# Mutating a minibinder against a hemerythrin-like protein

The target is a hemerythrin-like metal-binding protein from Desulfovibrionaceae.

Target sequence: MQQIRFDDSLRTGFAPIDEQHELFLGMLSELGAQIAAGEHRQGVLDAFQGMRLYADGHFTDEEALMAEAGYPELLPHCQLHETFRQMVGELEGRAGEGPGLLSLETLEFLGAWFIGHIQNEDQRFAAFARAGRPA

Starting binder: SLTRRERAALIASQQPAVSRFLTRMLTRQIREALANPEGGEARERGVRDAISEVSRMTAFFAAEFKRRA

Predicted complex (target, then binder):
């Protein structure tokens, strides 16, 4: 999973959120490594349950931060999070139905979506919050 | 649309899955770190990194299960 990598351009300035982003991308990379090593379907399903729970908890923390800050675009942002939850759930369901339905290409897509979400949407919140914070 | 009882049952079923995933992750990453052909410090660094990453994930999941309980 060479395309799923946390780097400094992804930092929002909120250290707990940045750490959660780094760990989630690490989780996707680990799942890719397990698939490449021939991990059984149950191991892939276990990872999906972990990934779903992690994403849900991470989104809950972000949404709470946005709500506390009075972020005007909170609701559209929550809708993007819901889209990701639905996407992961659908892929998890497909992985449970048959071998080979979850590929490294699919994981690369999830990683690219998540990175794009950080770069476009989470950074927009960070800019809003910086504009309202004293030095 | 899950009821409260159905959500509790789903959460309870997720703890063993998360535990198995984290165990596999730690085992695989330590094994890979020890196999690093560069040896020495690179192997030690890889083991430390694996333990650190899994430990932070474990703490996150522990907090999540507590929040949902």

All structures and binding effects here are computed rather than measured, and may be mistaken.

## Candidate 1

What do the binder mutations F21->M, Q29->D and F65->Y do together?

They are expected to hurt badly, and the starting binder remains the working design. Originally, F21 lies against target M27, E30, D46 and A47, Q29 hydrogen-bonds to target E30, and F65 touches target L53. The candidate cannot be placed reliably. Aspartate may repel E30, but no mutation is tested alone.

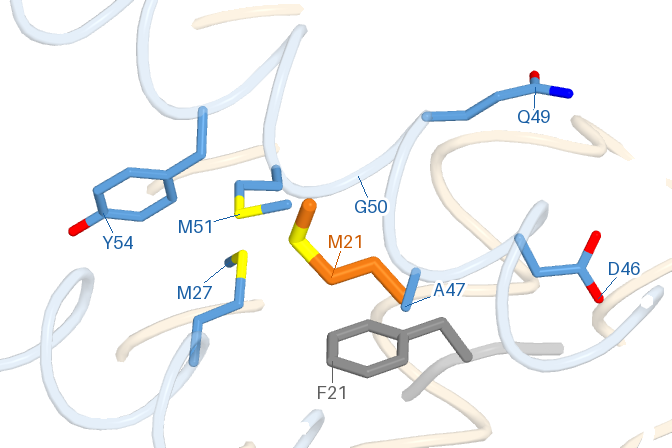
F21->M overlaid on the earlier pose, with the old side chain gray, the new one orange and target residues, including M27, D46 and A47, blue. In every panel, a dashed line is a polar contact in that particular model; only those that persist from model to model count as bonds in the text.

## Candidate 2

How does R24->F fare in binder helix 1?

It scores far below the working design. R24 forms salt bridges with target E39 and D46, and with phenylalanine no dependable complex emerges. This acidic patch probably needs a positive partner, which a neutral ring cannot provide.

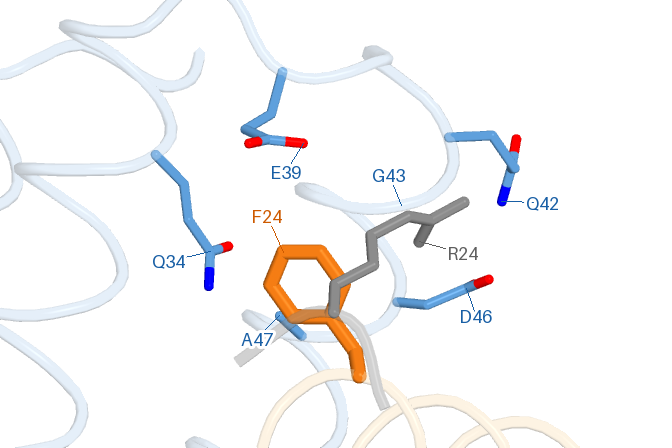
R24->F beside target E39, G43 and D46.

## Candidate 3

What follows from R56->P in binder helix 2?

The candidate is a much poorer predicted binder, with no settled placement. R56 pairs with target E19 and rests on L23. Proline removes the charge and lacks the backbone NH a helix relies on; either could explain the drop.

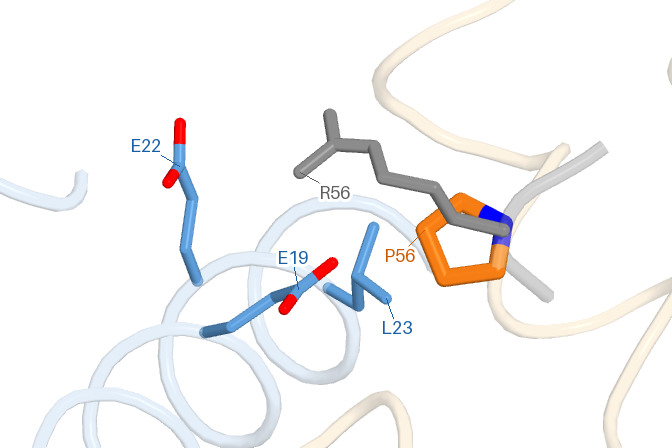
R56->P overlaid on the earlier pose, near target E19, E22 and L23.

## Candidate 4

Do E53->F and R68->V, both in helix 2, help or hurt?

The pair is expected to hurt greatly. Binder E53 only grazes target L23 and G26, while R68 leans on target L53 and forms a salt bridge with D56. The new contacts are uncertain. Valine cannot keep that bridge, a plausible but unisolated cause.

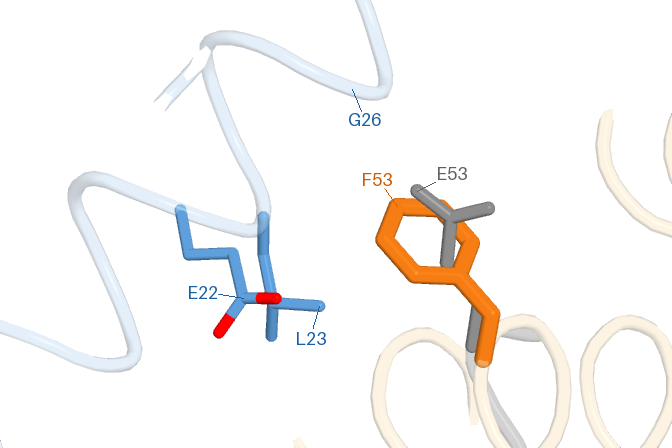
E53->F near target E22, L23 and G26.

## Candidate 5

What happens when F21->W, E53->F and F60->W are combined?

The result is a better predicted binder and becomes the working design. On helix 1, W21 keeps target M27, D46 and A47, leaves E30 and reaches G50 and M51. On helix 2, F53 settles against target L23 and G26, while W60 trades target Q20 for L53 and keeps Y54 and G57. Binder R56 also gains a salt bridge to target E22.

Each new ring meets a target glycine, whose lack of a side chain may leave room for a broad aromatic face. The credit belongs to the set.

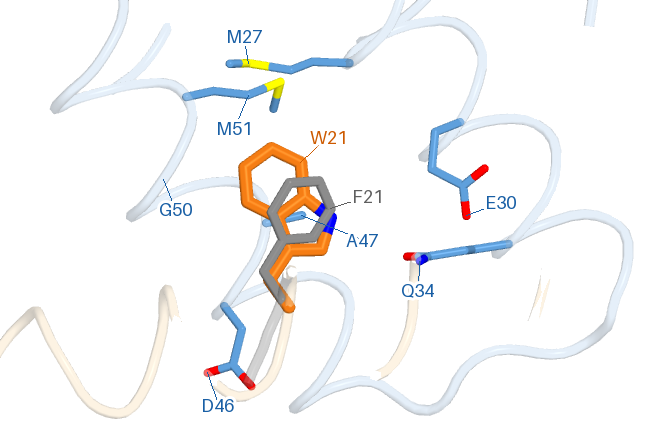
F21->W among target M27, A47, G50 and M51.

## Candidate 6

How does A17->N in helix 1 compare?

It scores far below the working design. A17 fits against target D46 and Q49. Asparagine keeps D46 and hydrogen-bonds to Q49, but binder W21 loses target M51. The larger side chain may nudge the helix away, costing more than the hydrogen bond returns.

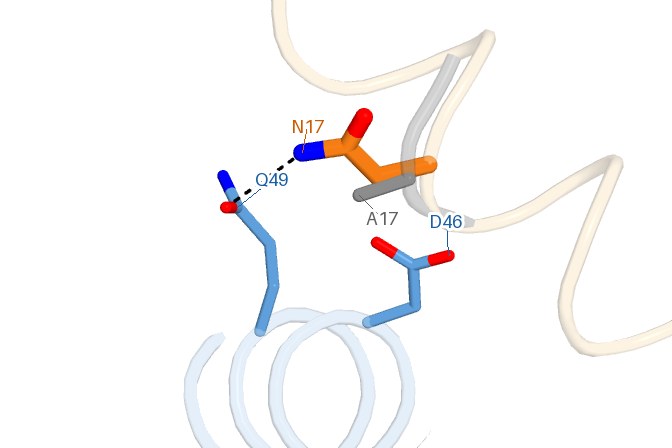
A17->N beside target D46 and Q49.

## Candidate 7

What is the effect of A17->H, R20->N and R67->S?

Predicted binding is much poorer, and no convincing complex forms. Histidine adds bulk beside target D46 and Q49, while asparagine gives up R20's salt bridge to D46. Binder R67 paired with target D61 in the starting design. Crowding and lost charge could both contribute.

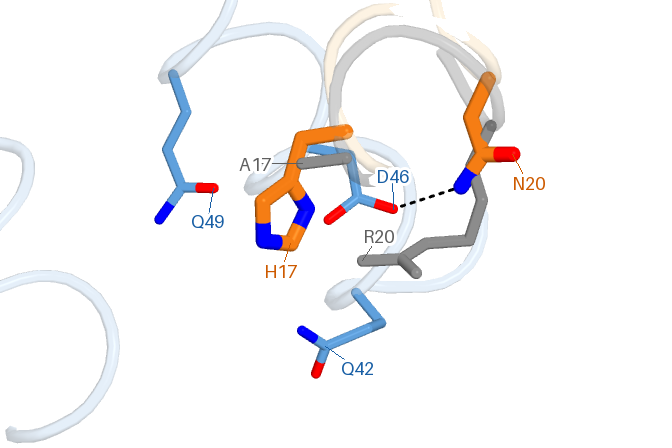
A17->H and R20->N near target Q42, D46 and Q49.

## Candidate 8

Where do S13->R, W21->F and W60->F leave the binder?

They leave it far below the working design, without a trustworthy placement. Returning to phenylalanine may forfeit W21's reach to target G50 and M51 and W60's to target L53. However, binder S13 only brushes target Q49, and a long arginine there could also be responsible.

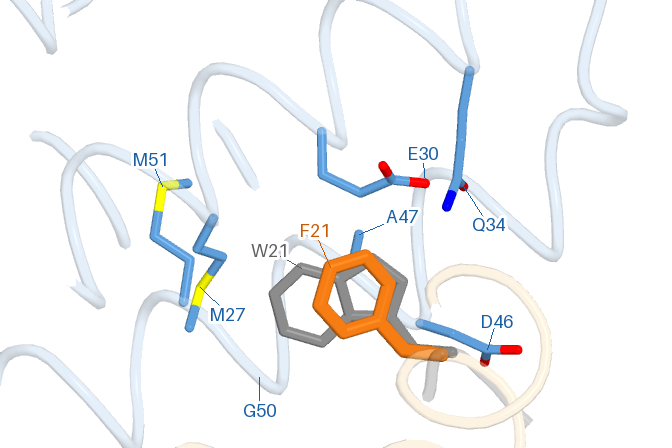
W21->F among target M27, A47, G50 and M51.

## Candidate 9

What does A17->H do alone?

It is expected to hurt severely. Alanine's fit against target D46 and Q49 gives way to an uncertain binding mode. As with asparagine, the likely problem is too little room beside helix 1.

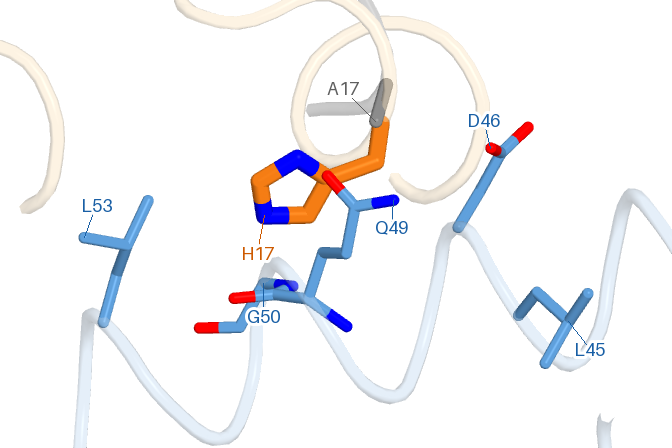
A17->H overlaid on the earlier pose, near target D46, Q49 and G50.

## Candidate 10

How do A17->S, Q29->H and R68->E fare together?

They score far below the working design, and the model cannot settle on a complex. Serine adds a hydroxyl beside target D46 and Q49, histidine replaces the hydrogen-bond partner of target E30, and glutamate reverses the charge that paired with target D56. Repulsion is plausible, but the effects cannot be separated.

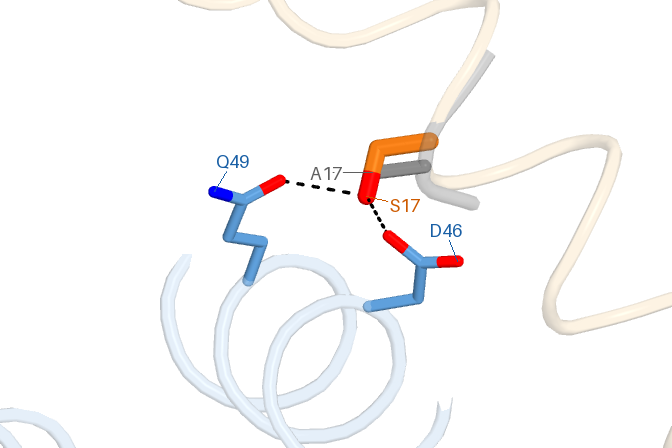
A17->S beside target D46 and Q49.

## Candidate 11

What comes of R56->E in helix 2?

The candidate is a poorer predicted binder. Glutamate still touches target L23, but arginine's salt bridges to target E19 and E22 disappear. Since the packing survives, the reversed charge probably accounts for the loss.

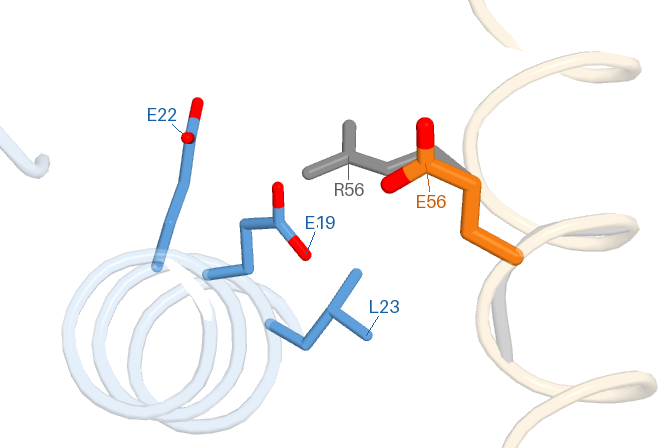
R56->E near target E19, E22 and L23.

## Candidate 12

Does I11->L in helix 1 change the prediction?

Yes, it is expected to help, and it joins the working design. Neither side chain holds a lasting contact with the target, although binder E64 now touches target L53. Leucine generally suits helices better than isoleucine, but the contacts offer no clear explanation.

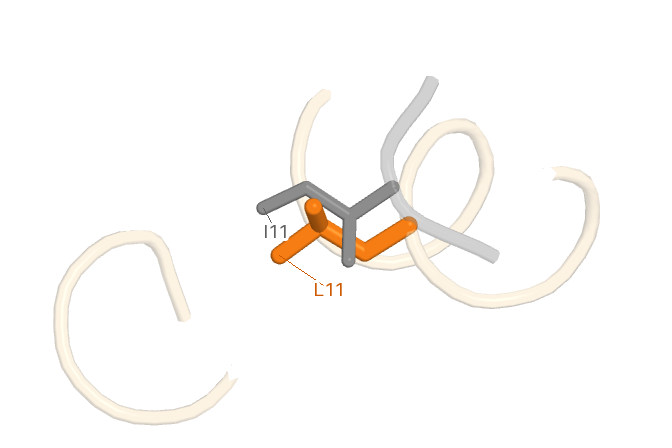
I11->L, with no target residue close enough to draw.

## Candidate 13

What do P16->A and M25->I do in helix 1?

Together they score above the working design, and both are kept. Position 16 makes no persistent target contact before or after, and I25 rests on target E30 as methionine did. Binder Q14 gains target L53 and binder F53 gains target M27; binder R28 loses target A33, and binder F61 and E64 lose L53. Removing proline may regularize the helix, though neither mutation is tested separately.

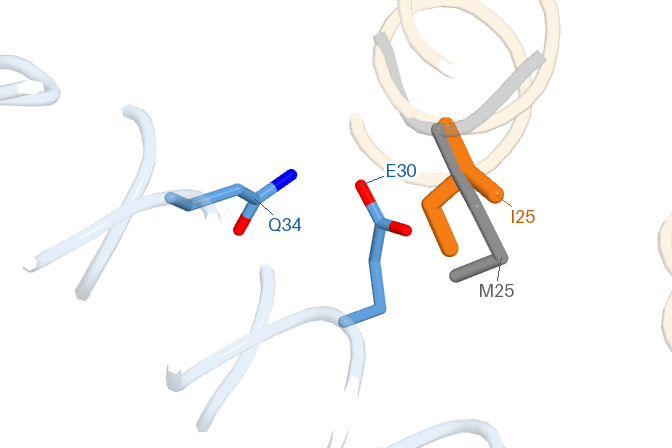
M25->I near target E30 and Q34.

## Candidate 14

How does W21->M in helix 1 compare?

It scores about level with the working design, which keeps W21. Methionine retains target M27, D46, A47 and G50 but misses M51, while binder R24 picks up target G43. A flexible hydrophobic chain apparently serves here too, so touching M51 seems dispensable.

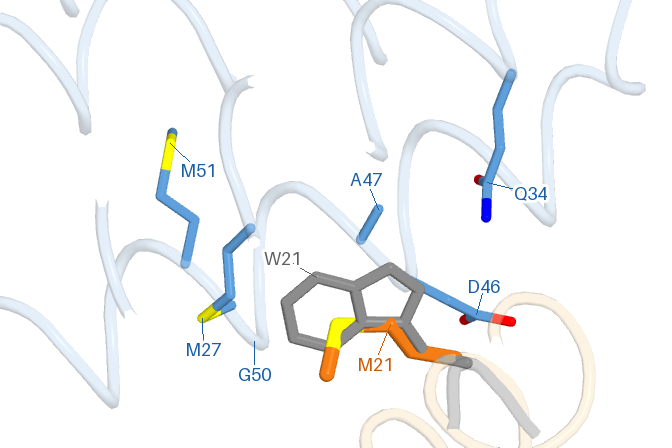
W21->M among target M27, A47, G50 and M51.

## Candidate 15

What does F61->W do in helix 2?

It is expected to hurt. F61 sits against target M27, G50 and Y54; tryptophan exchanges M27 for target L53, which binder W60 then loses. Added packing by binder R28 on target A33 and binder Q29 on target E30 does not compensate. The neighboring tryptophans may compete for space.

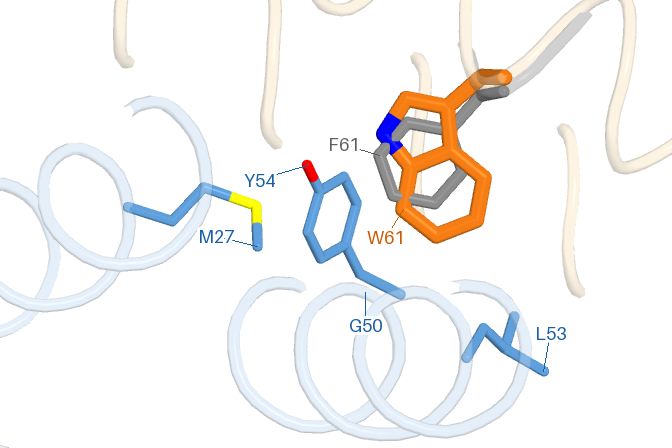
F61->W among target M27, G50, L53 and Y54.

## Candidate 16

What happens with R28->W and W60->K?

The candidate is a far poorer predicted binder, with an unresolved position on the target. Helix 1 gives up R28's salt bridge to target E30, and helix 2 loses the ring covering target L53, Y54 and G57. Either loss could matter.

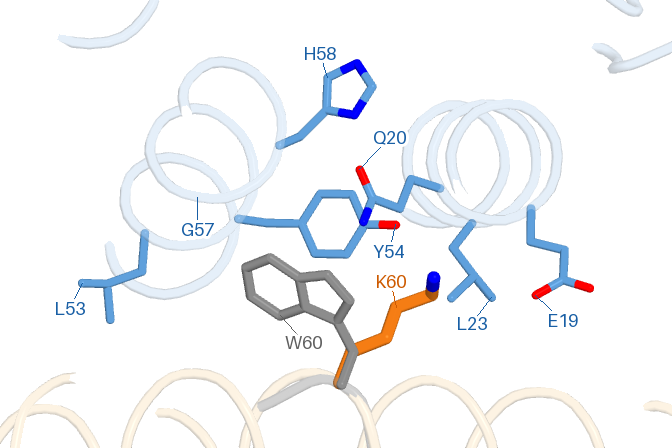
W60->K overlaid on the earlier pose, near target L53, Y54 and G57.

## Candidate 17

Do S13->N and M57->Y help or hurt?

They are expected to hurt greatly. Position 13 has no stable target contact either way. On helix 2, M57 touches target M27; tyrosine packs against target L23 and M27 and hydrogen-bonds to their backbone. Yet binder W21 loses target G50 and M51, and binder F53 loses L23, suggesting that the tyrosine displaces its neighbors.

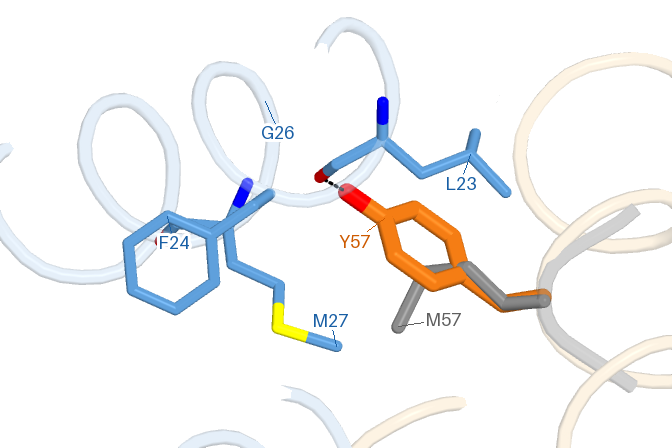
M57->Y near target L23, F24, G26 and M27.

## Candidate 18

How does M57->F fare by itself?

It scores below the working design. Phenylalanine extends beyond target M27 to L23 and Y54, and binder R24 and R28 gain target G43 and A33, respectively. However, binder F53 and F61 lose M27, and binder W21 loses target M51. As with tyrosine, a ring here seems to crowd the surrounding aromatics.

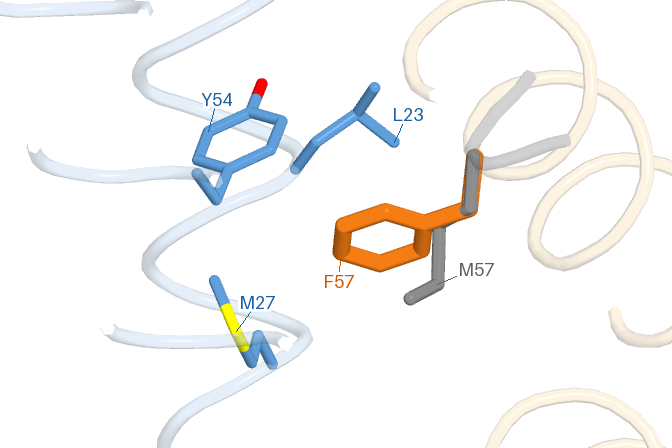
M57->F among target L23, M27 and Y54.

## What this target wants

Candidate 13 is the best overall and a far better predicted binder than the start. It carries I11->L, P16->A, F21->W, M25->I, E53->F and F60->W.

Final binder: SLTRRERAALLASQQAAVSRWLTRILTRQIREALANPEGGEARERGVRDAISFVSRMTAWFAAEFKRRA

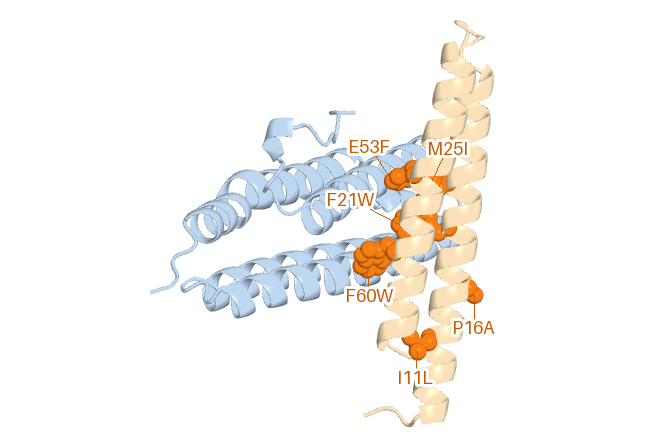
The final complex, with the target pale blue, the binder pale orange and side chains that differ from the start as orange spheres.

The predictions favor a hydrophobic center, with binder W21, F53, W60 and F61 covering target L23, M27, L53, Y54 and the nearby glycines. Methionine does about as well as tryptophan at 21 and better than phenylalanine at 57. In helix 1, they also favor L11 and the pairing of A16 with I25.

Around that center, they favor arginines facing target acids: R20 with D46, R24 with E39, R28 with E30, R56 with E22 and R68 with D56. Only R24 and R56 are tested individually.

They disfavor removing or reversing those charges, placing proline at 56, and enlarging A17, M57 or F61, even when the larger side chain makes new contacts of its own.